Engineer: The target is a bacterial DUF4926 domain-containing protein: MSYPKVYADFHNADLKGRLRLNCVGTMEDLSRLHIKLSDGQPLTLYSEELEVDGVVQYSDEESLWVALIDWDAIREVEEAVTYLHA

The starting binder is a nanobody, numbered sequentially along its chain: QVQLQESGGGLVQAGGSLRLSCAASGIIVSKKSMAWYRQTPGKQRERIAIILKTGITLYVDSVKGRFTISRDDAKNTMYLQMNSLIPEDTAVYYCNLPESTLRGAESFWGRGTQVTVSS

Structure prediction before any mutation:
């Protein structure tokens, strides 16, 4: 089973290491996929050739959505090739 | 008991270079993803670079091409090589072991080292 893939900027992390889901590419993917973010929602976060599974959470501290990830589970995939052949 | 200790900060003229070190104990640096943050007065601390467990490095645009993150497994130390420094790089620099809330791992921080770039 695979989760929906949504762009995230992997250096756009808060002090707790959660990825902020506020990038333009993130918003475009959410709109294109018709995703409304909710607490506990699983997503696959990607950027270029990198990918990691995460869990959506609302950050009250910054009033924005974040994804909790395992920084040691980030994997390389062939994302750039996929975009070129799509 | 994870401990992170930064060193190598100081006063440098614009255009100069510094190398920051983060000596670690209680973890093996090559088996973890680790990051550098910086904080200027009146602003929130921001991540500027991360080296992933796999060795892949990521940088924010403002430092890309000028800063290089690396590690030395024999010394259990992470580095930040900072070249072509500008006054806007003046900040306290922190090394960080990111928290993984999915596995309950704690986030750890060093005490910080001051970098001051004079024009």
């Amino acid at each position: 089973m695979s989760y929906p893939k949504v762009y995230a900027d992997f250096h756009n992390a808060d002090l707790k290491g959660r990825l902020r889901l506020n990038c333009v590419g993130t918003m475009e993917d959410l709109s294109r996929l018709h995703i409304k973010l909710s607490d506990g929602q699983p997503l696959t976060l990607y950027s270029e050739e990198l990918e990691v599974d995460g869990v959506v959470q609302y950050s009250d501290e910054e009033s924005l959505w974040v994804a909790l990830i395992d920084w040691d589970a980030i994997r390389e995939v062939e994302e750039a090739v996929t975009y070129l052949h799509a | 008991q994870v401990q992170l200790q930064e060193s190598g900060g100081g006063l440098v003229q614009a255009g100069g270079s510094l190398r920051l070190s983060c000596a670690a104990s209680g973890i093996i640096v090559s088996k973890k993803s680790m990051a550098w943050y910086r904080q200027t007065p009146g602003k929130q601390r921001e991540r500027i670079a991360i080296i992933l467990k796999t060795g892949i490095t990521l940088y924010v645009d403002s430092v890309k091409g000028r800063f290089t993150i690396s590690r030395d497994d024999a010394k259990n130390t992470m580095y930040l090589q900072m070249n072509s420094l500008i006054p806007e790089d003046t900040a306290v620099y922190y090394c960080n072991l990111p928290e993984s809330t999915l596995r309950g791992a704690e986030s750890f921080w060093g005490r910080g080292t001051q970098v001051t770039v004079s024009s």

How does it sit?

Analyst: The structures and binding changes here all come from computational modelling, not measurement. Binder S33, R47, I50 and P98 surround the target's helical W71, while K32 forms a salt bridge with target D72. CDR2 covers target F10, H11, L50 and I74, CDR3 reaches target V55 and L68 through D70, and framework residues meet target D14 and L15.

Engineer: The first round pairs L102V with R103K in CDR3. The leucine rests against target V55, L68 and I69, and the arginine bridges to target D70. What happens?

Analyst: Predicted affinity is about the same, so the start remains the working design. V102 keeps only target L68, which K103 just grazes. The lost packing and salt bridge appear dispensable here.

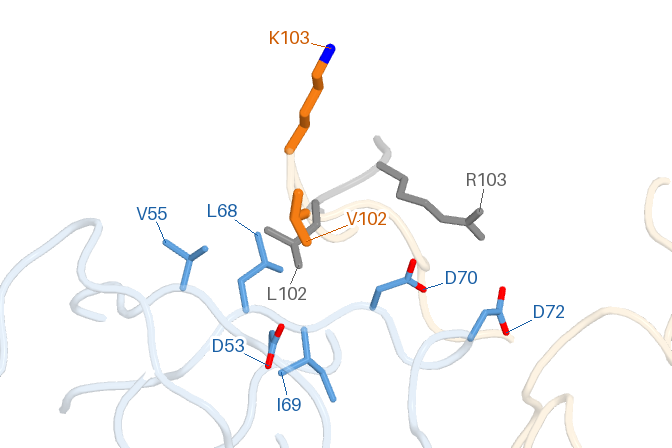
L102V and R103K near target V55, L68, I69 and D70, with old side chains gray, new ones orange and target residues blue. These views use one predicted model apiece and draw its polar contacts as dashes; the text goes by what most predictions agree on, which may be fewer bonds.

Engineer: What about S100D, where the CDR3 serine lies against target D70?

Analyst: Predicted affinity decreases. The aspartate finds no lasting contact, plausibly because target D70 repels another negative charge.

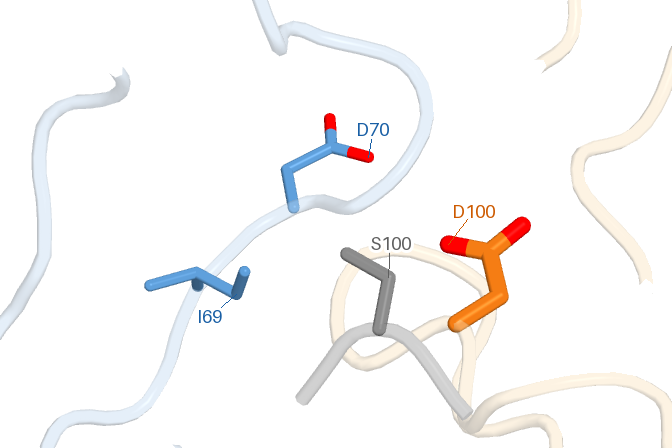
S100D beside target I69 and D70.

Engineer: Its neighbor T101 touches target L68. How does T101I do?

Analyst: It leaves predicted affinity essentially unchanged and is not kept. Isoleucine has no consistent partner, suggesting that the threonine's contact contributes little.

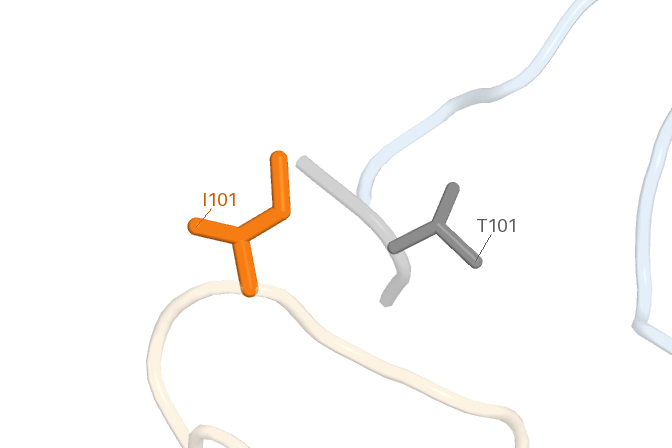
T101I, with the old binder laid onto the new pose and no target residue near enough to draw.

Engineer: In CDR2, Y59 hydrogen-bonds through its backbone to target H11. What does Y59I do?

Analyst: Predicted affinity increases, and Y59I enters the working design. The same backbone bond remains, so the contacts don't explain the gain.

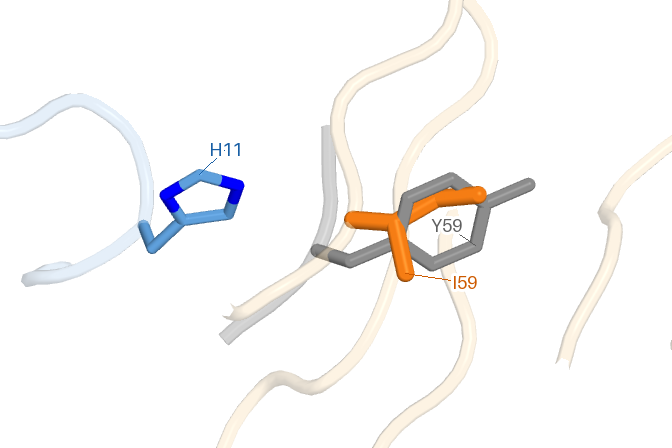
Y59I beside target H11.

Engineer: Next come I56V and L58F, also in CDR2. I56 touches target L50 and E76, and L58 sits against target F10, H11 and L50.

Analyst: Together they bring a large decrease in predicted affinity. The shorter valine scarcely reaches its partners, while phenylalanine keeps the leucine's neighbors. Lost packing, an ill-fitting ring or both could be responsible.

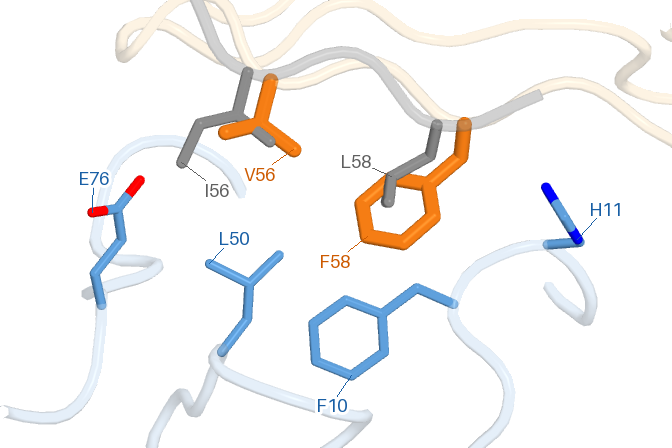
I56V and L58F among target F10, H11, L50 and E76.

Engineer: Suppose L58F, on that same patch, comes with I59V, at the residue whose backbone bonds to target H11?

Analyst: Predicted affinity again decreases sharply. F58 retains its neighbors, but V59 only brushes target H11. Suspicion falls on the rigid ring common to both rounds, though neither isolates it.

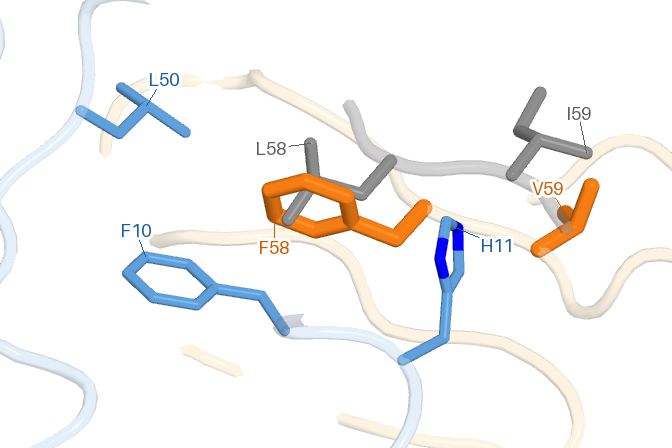
L58F and I59V with target F10, H11 and L50.

Engineer: S107 in CDR3 makes only glancing contact with target L15. How does S107H fare?

Analyst: Predicted affinity decreases greatly. Histidine lies against target K16, and binder L102 picks up contact with target V55. Those additions don't account for the loss, though the ring may fit this loop poorly.

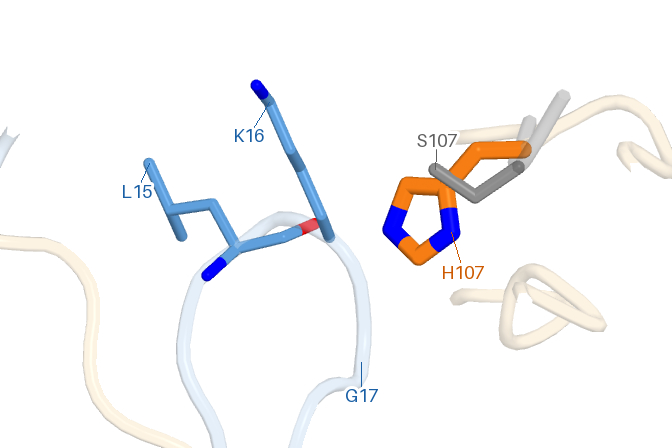
S107H near target L15, K16 and G17.

Engineer: Back at binder I56, against target L50 and E76, what comes of I56W?

Analyst: A decrease in predicted affinity. Tryptophan keeps both partners and adds target E49, but its bulk may be awkward on this partly acidic surface.

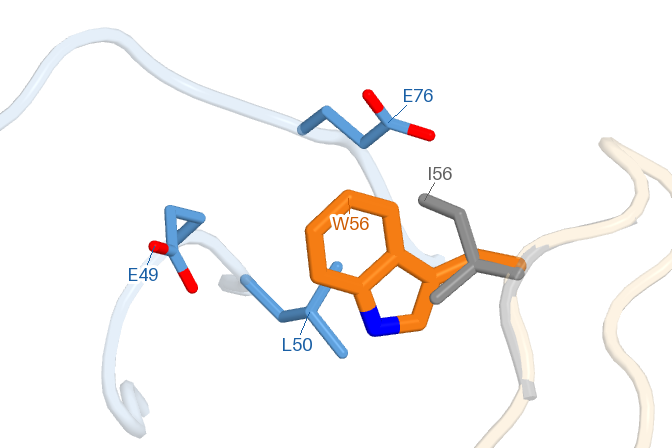
I56W with target E49, L50 and E76.

Engineer: This round combines L52A and L58F. L52 in CDR2 meets target I74, and L58 covers target F10, H11 and L50.

Analyst: Predicted affinity decreases steeply, and the binder cannot be placed reliably, so its new contacts are unknown. Alanine may remove useful hydrophobic packing, but L58F confounds that reading.

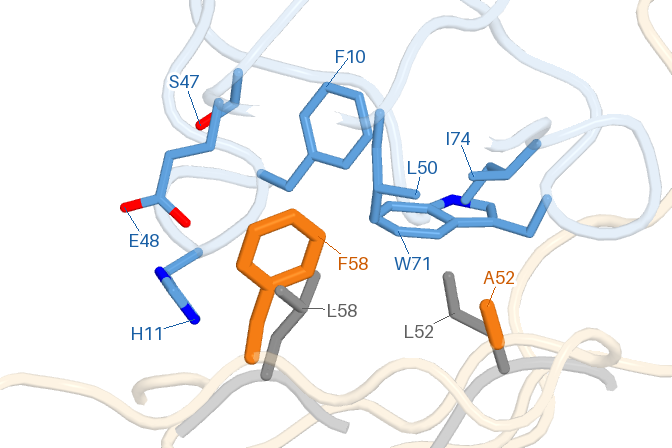
L52A and L58F with target F10, H11, L50, W71 and I74.

Engineer: And T54K, where the CDR2 threonine just skims target I74?

Analyst: Predicted affinity holds about level, so threonine stays. Lysine grazes target I74 and R75, and binder L102 gains contact with target V55. Position 54 seems too peripheral to matter much.

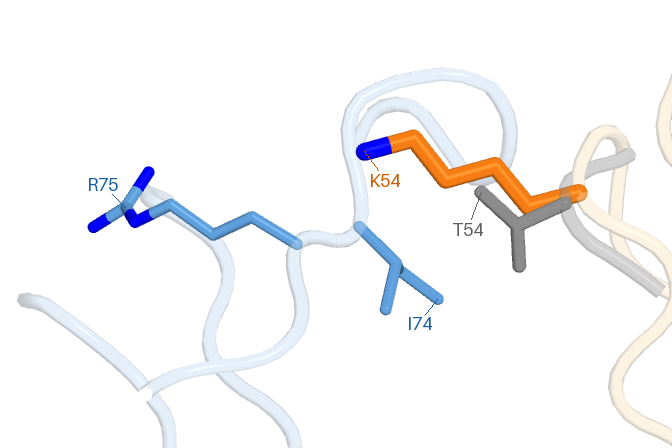
T54K near target I74 and R75.

Engineer: What if S107, with its faint touch on target L15, takes the edit S107Q?

Analyst: Predicted affinity increases, and S107Q joins Y59I in the working design. Glutamine hydrogen-bonds to the backbone of target L15 and rests against K16. Histidine also reaches K16, so the likely advantage is a flexible amide that can make the backbone bond.

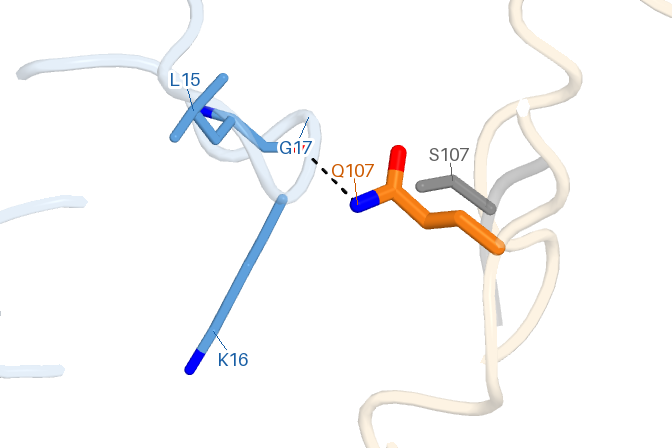
S107Q near target L15, K16 and G17.

Engineer: Now take K53Y in CDR2 with P98G in CDR3. The lysine contacts target D72, and the proline target W71.

Analyst: There is a large decrease in predicted affinity, with no trustworthy pose. Glycine may loosen the loop, and tyrosine removes a positive charge beside an aspartate, but their effects can't be separated.

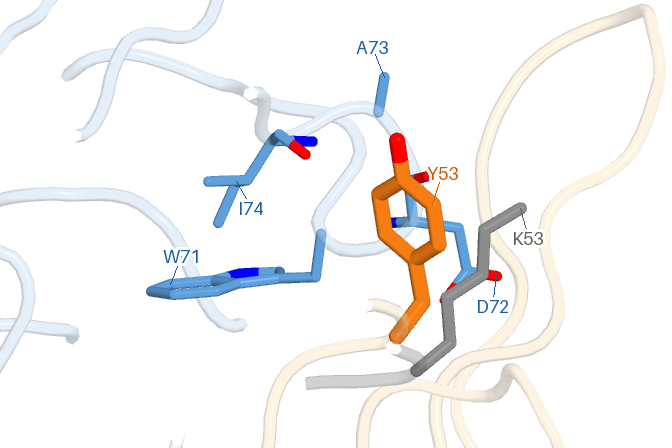
K53Y near target W71, D72, A73 and I74, with the variant laid onto the earlier design's pose.

Engineer: How about K53R alone, at that same contact with target D72?

Analyst: Predicted affinity hardly moves, and lysine is retained. Arginine hydrogen-bonds to the backbone of target D72, and binder R103 gains a salt bridge to target D70. Either positive side chain seems to serve at 53.

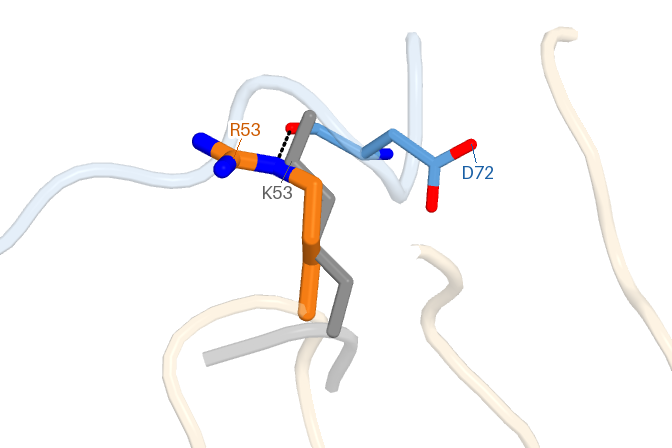
K53R beside target D72.

Engineer: Then K53R comes with I59Y, changing the residues that meet target D72 and H11, respectively.

Analyst: Here predicted affinity decreases. R53 bonds to and lies against target D72, Y59 keeps the backbone bond to target H11, and the R103 bridge appears again. Since K53R alone is neutral, restoring tyrosine probably causes the loss, consistent with the Y59I round.

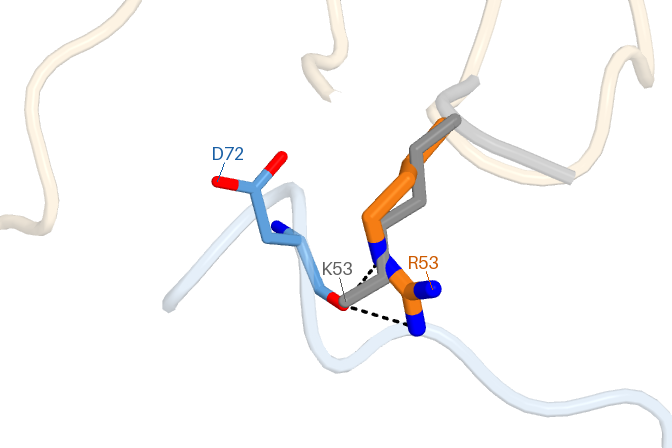
K53R, from the pair with I59Y, beside target D72.

Engineer: What about E99A with G104S in CDR3? E99 lightly touches target K16, L68, I69 and W71, and G104 has no stable partner.

Analyst: Predicted affinity increases greatly, and both edits enter the working design. A99 makes a backbone-to-backbone hydrogen bond with target W71, while S104 brushes target L68. Elsewhere, binder R47 bonds to the backbone of target F10, and binder A105 meets target K16. Binder Y37 and I59 lose their bonds to target D14 and H11, and L102 leaves target L68. Removing a poorly paired charge may let the loop settle differently, but neither edit can take the credit alone.

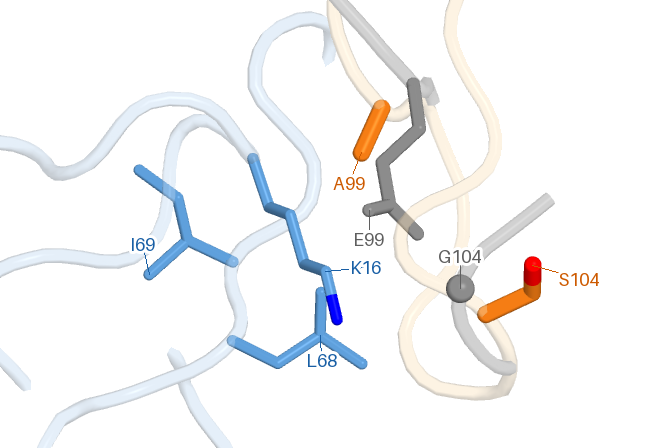
E99A and G104S with target K16, L68 and I69.

Engineer: Binder L102 now sits against target V55 and I69. What follows from L102Y?

Analyst: Predicted affinity decreases. Tyrosine holds no steady contact, and the interface shifts. Binder Y37, L52 and K53 gain interactions, while R47 loses its bond to target F10, L58 leaves target L50, and V60 leaves target H11. The ring may be too large for the leucine's place.

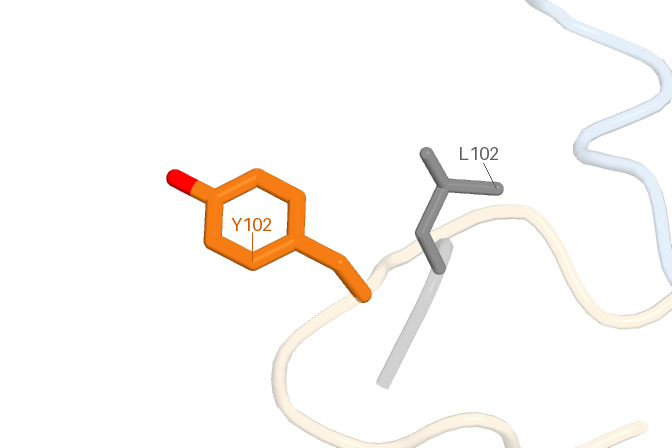
L102Y, with the old binder laid onto the new pose and no target residue within drawing range.

Engineer: And L52G, at the leucine touching target I74?

Analyst: The decrease in predicted affinity is large, and no dependable pose emerges. This single edit suggests that the leucine matters, through hydrophobic packing or because glycine makes CDR2 too flexible.

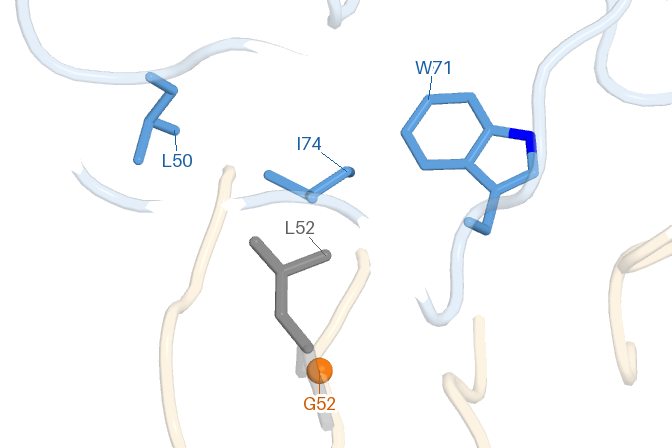
L52G with target L50, W71 and I74.

Engineer: Consider L102M with S104R. The leucine contacts target V55 and I69, and the serine grazes target L68.

Analyst: The pair decreases predicted affinity. Methionine only skims target D70, and arginine finds no regular partner. Binder Y37, I59 and S100 gain hydrogen bonds, but the recently acquired contacts of R47, A99 and A105 disappear. One or both longer side chains may upset that arrangement.

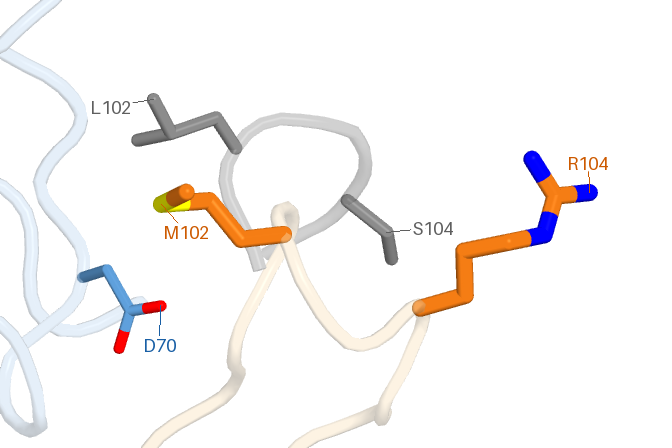
L102M and S104R near target D70, with the old binder laid onto the new pose.

Engineer: Which design is best overall?

Analyst: The one carrying Y59I, E99A, G104S and S107Q. Its predicted affinity is far above the start's, and its interface is modelled with confidence. Its sequence is: QVQLQESGGGLVQAGGSLRLSCAASGIIVSKKSMAWYRQTPGKQRERIAIILKTGITLIVDSVKGRFTISRDDAKNTMYLQMNSLIPEDTAVYYCNLPASTLRSAEQFWGRGTQVTVSS

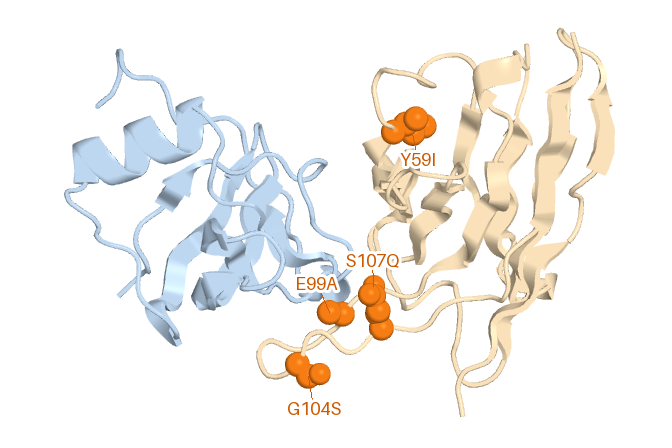
The whole final complex, with the target pale blue, the binder pale orange and side chains that differ from the start as orange spheres.

Engineer: So what does this target want from a binder?

Analyst: The predictions favor enclosing target W71 with binder S33, R47, I50 and P98, and placing positive side chains at 32 and 53 beside target D72. They favor aliphatic residues in CDR2: L52 on target I74, I56 on target E76, L58 on target F10 and L50, and isoleucine over tyrosine at 59. In CDR3, they prefer the small A99 and S104 as a pair, leucine at 102 on target V55 and I69, and glutamine at 107 bonding to the backbone of target L15.

They disfavor stripping the side chain from binder position 52, aspartate at 100, and the rings tried at 56, 102 and 107. Phenylalanine at 58 is also suspect, although it never appears alone. Extra contacts do not by themselves raise predicted affinity, and fit appears to count for more.